Substitutions in a minibinder against a clostridial DUF86 protein

The target is a DUF86 domain-containing protein from Clostridia: MDEKLLTQIRFLKKYLNLLKDMAQKSKKEYLEDFIYKGAVERYLQLAIECCINIGNRIISLEQFKYDLTPPETYAEVFEKLQKIGLIEENLSTKLKTMTQFRNKLVHVYWEIDDAVVYDILQNNLKDIEEFLKIAIKYVQSEGK

The starting binder is: QSVLYRIWLIMIKLIGKFAYENNGNVSAAQRKKYAQEYLAVLKEEAEKDPEIKEYLEDPQNVKELKDFFEDLALVVQERAQYLAAQ

Computed backbone of the complex, before any changes:
């Protein structure tokens, strides 16, 4: 099995489990805790980056089979994974939206709407988890 | 209620404490010093929490916690400075 993929899957599992625990805080308590918000934003960034790294590694491993070129943007990572049939259109769209959110976290974090971050924490971890399950299945099939 | 969540809650409390004690102005050298204090607190907690003890036995986990502490402390400081300038 590919060691780079296994490393990113291990990190993503860790970050996702932590984010699920963080999601238990009420919206009121979340919005009132400046340090907690910063931590949630940082772990969301790390989890999304793991998804991008996993996708890039799969594209690299599959490039000759499917005649793929390297992605030029983070959104292209998920477009190419959709093209080869690894992820469905609905998941691809959600993950591409997550890359846009990640760009805001990195470049303009002072403009982040805290209620939007809380909504992502409540409602979109399942999309990251779906991608994680697909990545685990990919690595398992690669080892056979 | 993961072990990492419990470890992280200790981190958040200490970052808040250090920020208040220094009026939000903590240098990179001080953040490294406070990260060492955080690890010392975790070692004390490990005496009562076998899952924390096991987590800290991996040097990679210790490095990641230390690096994350320093990064989060800086982000919190920068965001606080931005909000104060509004």
């Amino acid at each position: 099995m590919d060691e780079k993929l296994l490393t990113q899957i291990r990190f993503l599992k860790k970050y996702l489990n932590l984010l699920k625990d963080m999601a238990q805080k009420s919206k009121k308590e979340y919005l009132e805790d400046f340090i907690y918000k910063g931590a949630v934003e940082r772990y969301l960034q790390l989890a999304i980056e793991c998804c991008i790294n996993i996708g890039n590694r799969i594209i690299s491993l599959e490039q000759f089979k499917y005649d793929l070129t390297p992605p030029e943007t983070y959104a292209e990572v998920f477009e190419k994974l959709q093209k080869i049939g690894l992820i469905e259109e609905n998941l691809s769209t959600k993950l591409k939206t997550m890359t846009q959110f990640r760009n805001k976290l990195v470049h303009v974090y002072w403009e982040i709407d805290d209620a939007v971050v809380y909504d992502i924490l409540q409602n979109n971890l399942k999309d990251i988890e779906e991608f994680l399950k697909i990545a685990i299945k990919y690595v398992q099939s690669e080892g056979k | 209620q993961s072990v990492l969540y419990r470890i992280w809650l200790i981190m958040i409390k200490l970052i808040g404490k250090f920020a208040y004690e220094n009026n939000g102005n903590v240098s990179a050298a001080q953040r490294k010093k406070y990260a060492q204090e955080y690890l010392a607190v975790l070692k004390e907690e490990a005496e009562k929490d076998p899952e924390i003890k096991e987590y800290l036995e991996d040097p990679q986990n210790v490095k990641e916690l230390k690096d994350f502490f320093e990064d989060l402390a800086l982000v919190v400081q920068e965001r606080a400075q931005y909000l104060a300038a509004q």

All structures and binding changes described here are computational predictions, and none has been measured at the bench.

1. The first round tries S2E on the starting design, our running best, and the predicted effect is negative. Ser2, in the binder's N-terminal loop, hydrogen bonds to target Asp21 through both backbone and side chain. Glutamate would put like charges together, which may be why no reliable complex emerges. The substitution is dropped.

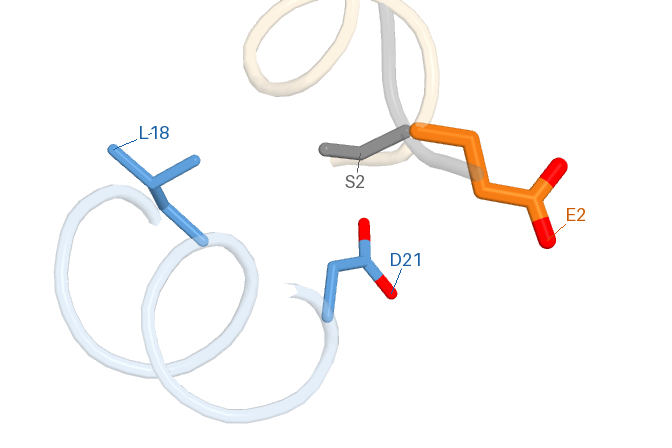
S2E beside target Leu18 and Asp21, with the old side chain in gray, the new one in orange and target residues in blue. The close-ups each come from a single predicted structure, whose polar contacts are dashed; a bond that most other predictions lack is treated as absent in the text.

2. I12F also has a negative predicted effect and is set aside. Ile12, on binder helix 1, rests against target Ile35, whereas the phenylalanine variant cannot be placed with confidence. The ring is probably too bulky for this aliphatic contact.

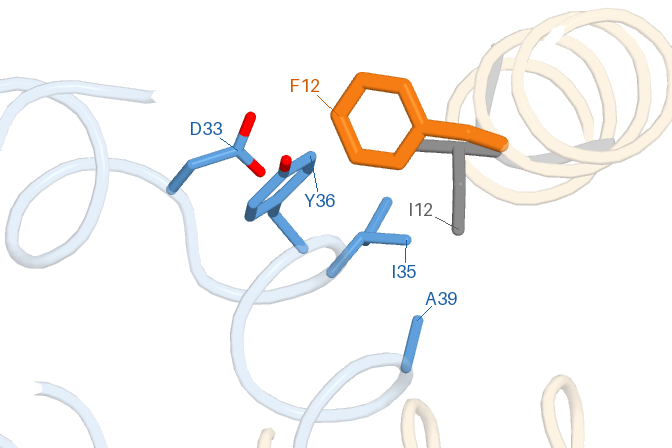
I12F with target Asp33, Ile35, Tyr36 and Ala39.

3. For E78M, the prediction is negative. Glu78, on binder helix 4, hydrogen bonds to target Tyr109. Methionine gives up both the charge and the hydrogen-bonding oxygens, and the docking becomes uncertain. Either loss could be responsible, and glutamate stays.

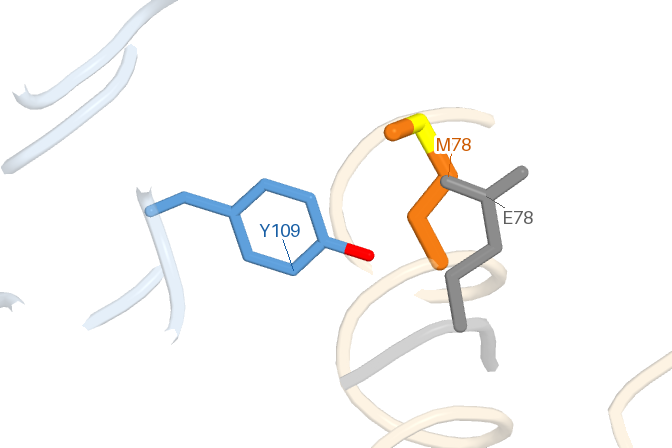
E78M next to target Tyr109.

4. A80T is neutral in the prediction, so the running best is unchanged. Ala80, on binder helix 4, sits against target Phe34, which threonine only grazes. The larger, more polar side chain seems to offer the ring nothing extra.

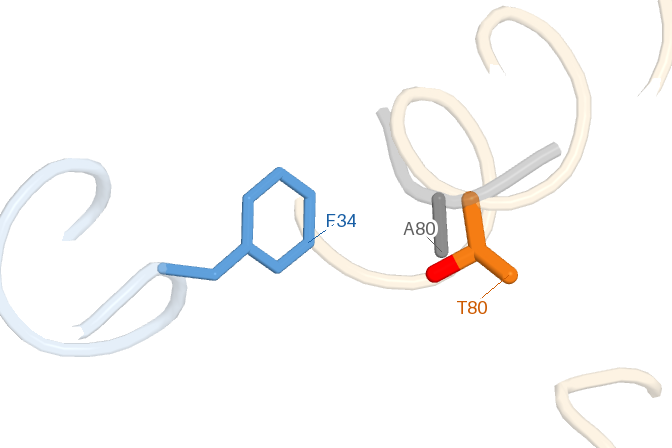
A80T next to target Phe34.

5. With R79V, the predicted effect is negative. Binder Arg79 does two jobs from helix 4, lying against target Phe34 and Tyr109 while forming salt bridges to Glu41 and Asp114. Valine has neither the reach nor the charge, a likely reason that the variant finds no convincing pose. Arginine is retained.

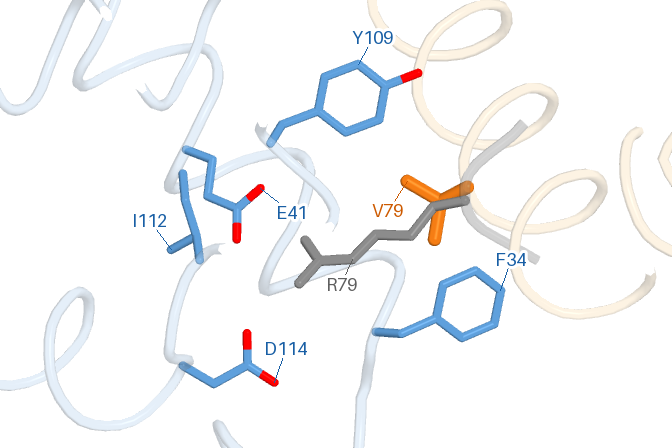
R79V among target Phe34, Glu41, Tyr109, Ile112 and Asp114.

6. S2K comes out negative and is discarded. A lysine in the binder's loop might have paired with target Asp21, yet the modelled complex is unreliable. Since both charges fail here, I suspect that what matters is serine's small size and short-range hydrogen bonding.

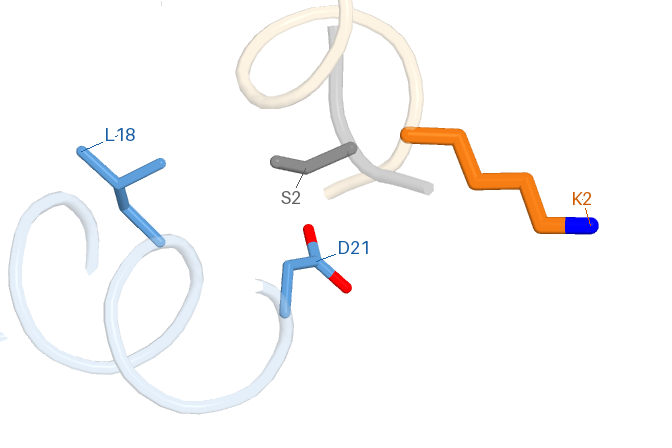
S2K laid onto the earlier design's pose, with target Leu18 and Asp21.

7. The predicted effect of Y5F is neutral. On binder helix 1, phenylalanine covers target Leu18, Asp21 and Met22 just as tyrosine does. The ring appears to do the work in this background, with the hydroxyl dispensable. The running best keeps Tyr5.

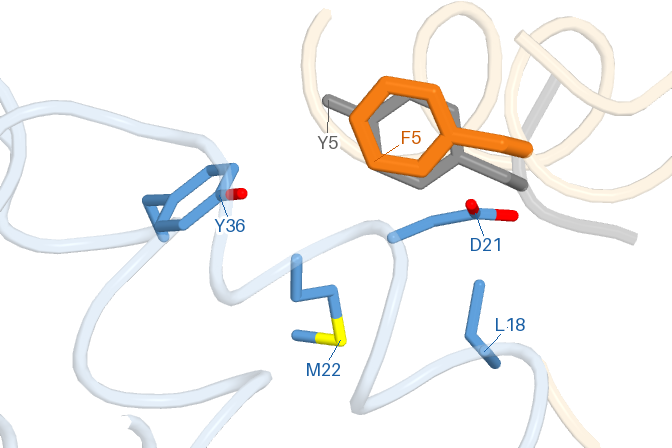
Y5F against target Leu18, Asp21, Met22 and Tyr36.

8. E78V gives a negative prediction and is not kept. Valine cannot reproduce the binder's hydrogen bond to target Tyr109, and no dependable pose is found. Its β-branching may strain helix 4, but helix-friendly methionine fails too, so lost polarity or charge is the simpler reading.

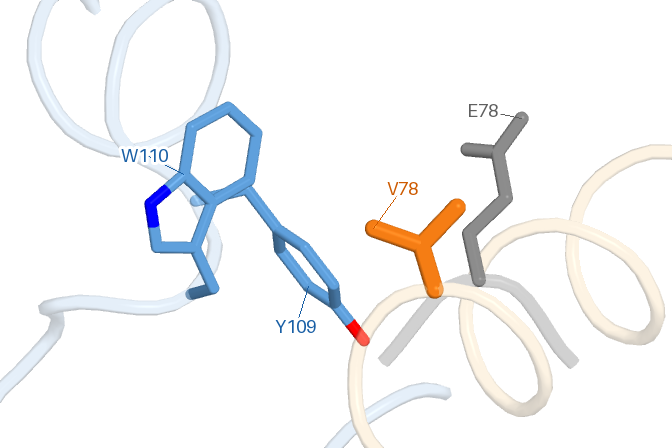
E78V near target Tyr109 and Trp110.

9. This round tests L72W, with a negative predicted effect. Leu72, on binder helix 4, lies over target Gly38 and Ala39, whose small size lets a neighbouring helix approach closely. An indole probably cannot fit there, and the binder's position becomes uncertain. Leucine remains.

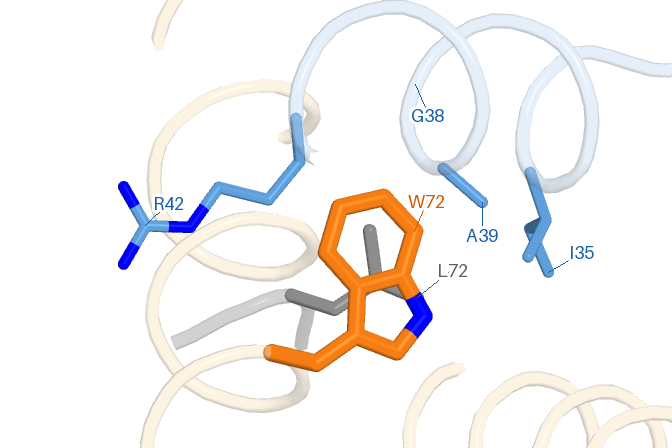
L72W with target Ile35, Gly38, Ala39 and Arg42.

10. Y55D is predicted to be negative and is rejected. Tyr55, on binder helix 3, only brushes target Lys14, yet aspartate leaves no trustworthy complex. So marginal a contact does not explain the result; the tyrosine may instead support the binder's own fold.

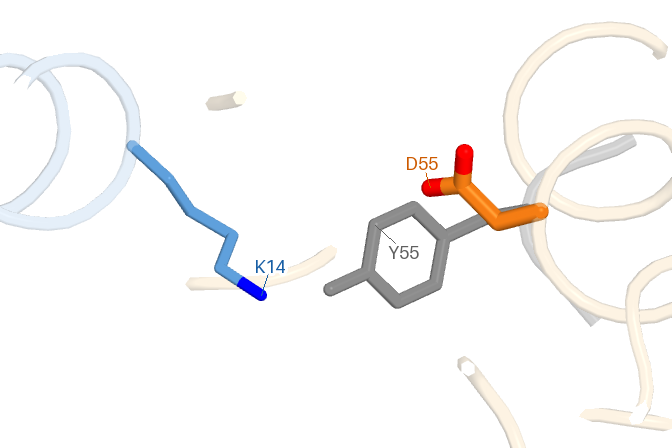
Y55D laid onto the earlier design's pose, with target Lys14.

11. L4E has essentially no predicted effect and is not carried forward. Leu4, on binder helix 1, leans on target Lys14 and Leu18, while glutamate scarcely reaches either. Binder Ile15 also loses its contact with target Ile35. That all this is tolerated suggests these contacts are peripheral.

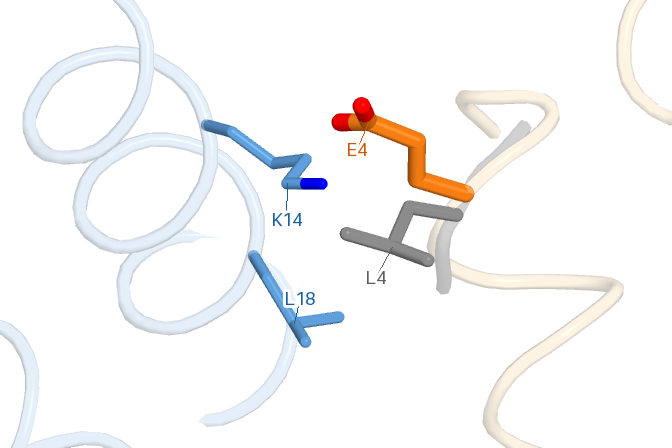
L4E beside target Lys14 and Leu18.

12. The outcome for F68V is neutral, leaving the running best as it is. Phe68, on binder helix 4, contacts target Arg42, Tyr43 and Leu46, and valine keeps only Tyr43. Meanwhile, binder Tyr55 and Asn61 gain hydrogen bonds to target Lys14, with Tyr55 also packing against it. Either these gains offset the loss, or the phenyl ring contributes little.

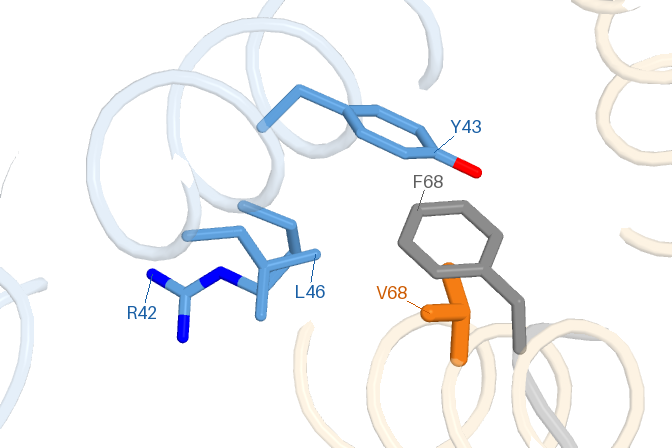
F68V with target Arg42, Tyr43 and Leu46.

13. For G16Y, the computed effect is negative. Gly16, on binder helix 1, lies just within reach of target Ile35. Tyrosine yields no credible docking, perhaps because there is too little room for a ring, so glycine stays.

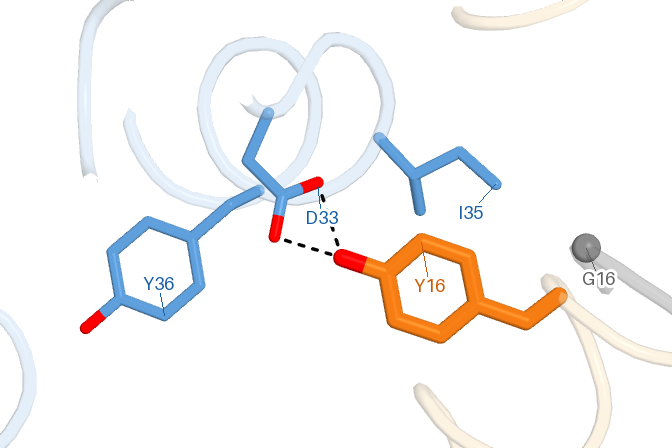
G16Y near target Asp33, Ile35 and Tyr36.

14. Y5K has a negative predicted effect and is dropped. Lysine could in principle pair with target Asp21, but it removes the binder's ring from Leu18 and Met22, and the pose is no longer well defined. Taken with the tolerated phenylalanine, this points to a need for a broad hydrophobic face.

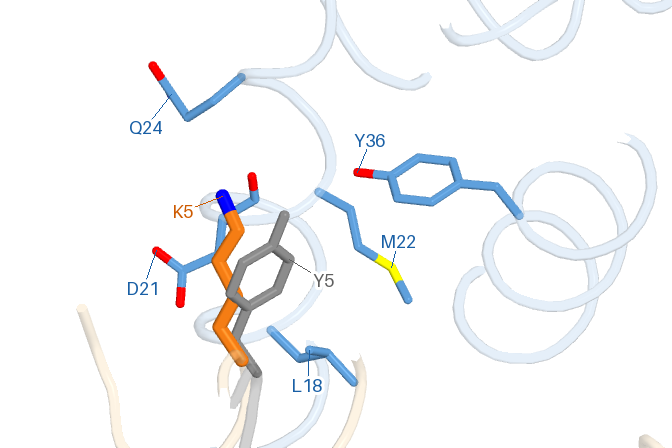
Y5K laid onto the earlier design's pose, with target Leu18, Asp21, Met22, Gln24 and Tyr36.

15. The prediction for E78F is negative, and Glu78 is kept. One could imagine the binder's new ring stacking on target Tyr109 in place of the hydrogen bond, but no reliable arrangement appears. Flexible, branched and aromatic hydrophobes have now all fared badly here.

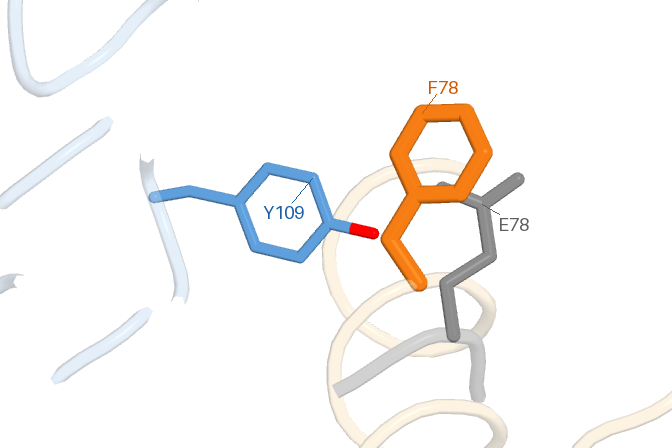
E78F next to target Tyr109.

16. E78D proves neutral in the prediction and is not adopted. The shorter aspartate loses the hydrogen bond and hardly meets target Tyr109, and binder Ile15 slips off target Ile35. The hydrogen bond itself therefore looks dispensable. What separates the tolerated residues from methionine, valine and phenylalanine seems to be their acidic, or at least polar, character.

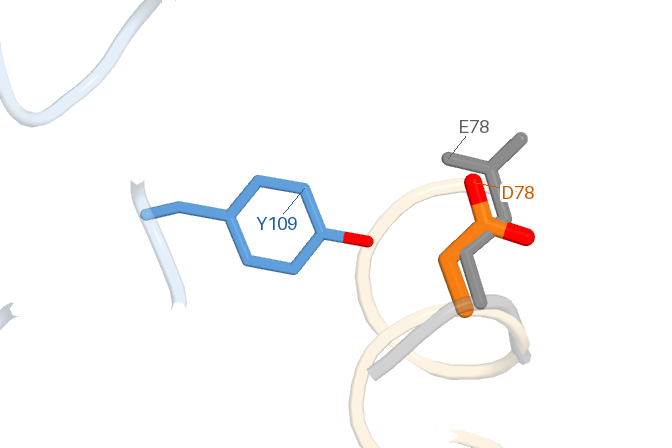
E78D next to target Tyr109.

17. W8F has a large positive predicted effect and becomes the running best. From binder helix 1, phenylalanine touches the same target residues as tryptophan: Leu18, Met22, Tyr36, Ala39 and Tyr43. Elsewhere, binder Tyr5 gains a hydrogen bond to target Tyr36, and binder Arg79 loses its salt bridge to target Asp114. The unchanged partners at position 8 do not explain so large a gain. My inference is that the smaller ring fits this hydrophobic patch more comfortably and lets the helix settle.

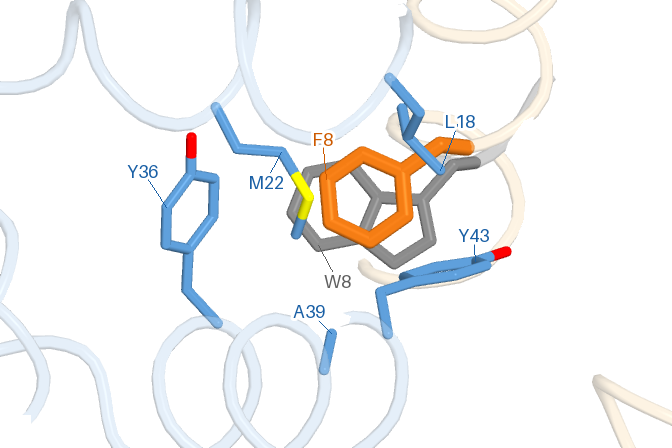
W8F among target Leu18, Met22, Tyr36, Ala39 and Tyr43.

18. Added to W8F, V76L is positive in the prediction and joins the running best. On binder helix 4, leucine meets target Phe34 and Ile35 as valine does, while binder Leu83 loses its contact with Phe34. The contacts alone give no clear reason for the improvement. Leucine may fill the space better, and it generally favors a helix more than valine does.

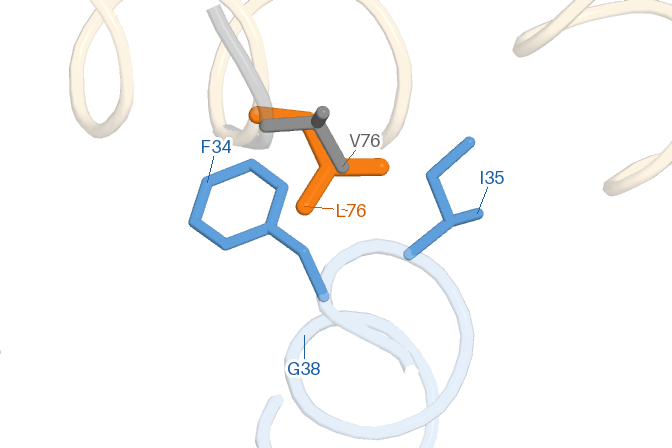
V76L with target Phe34, Ile35 and Gly38.

19. On the W8F/V76L background, the predicted effect of F68E is strongly positive, and the substitution is kept. Binder position 68 gives up its packing against target Arg42, Tyr43 and Leu46 for a salt bridge to Lys14. The binder gains packing elsewhere, with Tyr5 on target Tyr36, Met11 on target Tyr43 and Val75 on target Arg42, while its Leu4 leaves target Leu18 and its Leu76 leaves target Phe34. A carboxylate plausibly suits a site flanked by lysine and arginine. Since valine is neutral here, the charge probably matters more than removal of the ring, although that comparison comes from a different background.

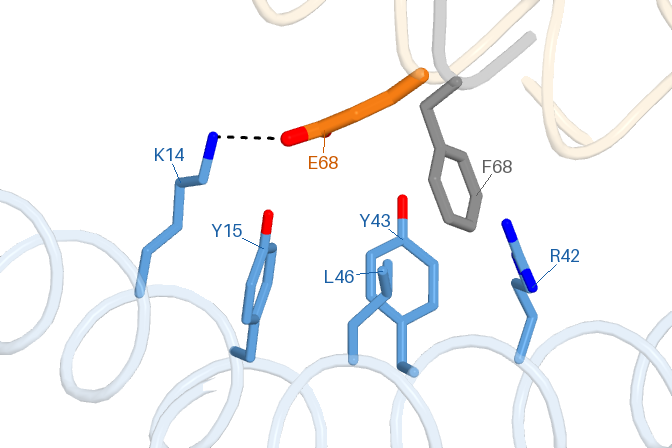
F68E with target Lys14, Tyr15, Arg42, Tyr43 and Leu46.

The best design overall is W8F/V76L/F68E, which has a confidently modelled interface and is predicted to be far better than the start: QSVLYRIFLIMIKLIGKFAYENNGNVSAAQRKKYAQEYLAVLKEEAEKDPEIKEYLEDPQNVKELKDEFEDLALVLQERAQYLAAQ

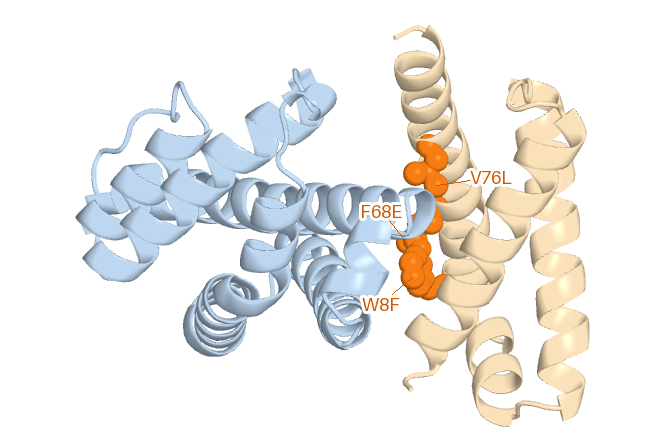
The whole final complex, with the target in pale blue, the binder in pale orange and the W8F/V76L/F68E side chains as orange spheres.

The predictions favor a binder that lays helices 1 and 4 across this target with closely fitted hydrophobic side chains. On helix 1, that means an aromatic ring at position 5 and phenylalanine in preference to tryptophan at 8, together covering target Leu18, Met22 and Tyr36. Around target Ile35, Gly38 and Ala39, they favor medium aliphatic residues: isoleucine at binder position 12 and leucine at 72 and 76.

Around that core, they favor polar residues that complement the target. Binder Ser2 hydrogen bonds to target Asp21, and binder Arg79 pairs with target Glu41 while lying against Phe34 and Tyr109. Glutamate at binder position 68 joins Glu64 and Asp71 opposite the target's basic Arg10, Lys14 and Arg42, though positions 64 and 71 are untested. Position 78 does best with an acid of either length.

The changes to avoid, on these predictions, are bulky rings at binder positions 12, 16 and 72, long charged residues at 2, lysine at 5, aspartate at 55, hydrophobes at 78 and valine at 79. A nearby opposite charge on the target does not by itself justify a charged substitution, which seems to pay only where the residue it replaces can be spared.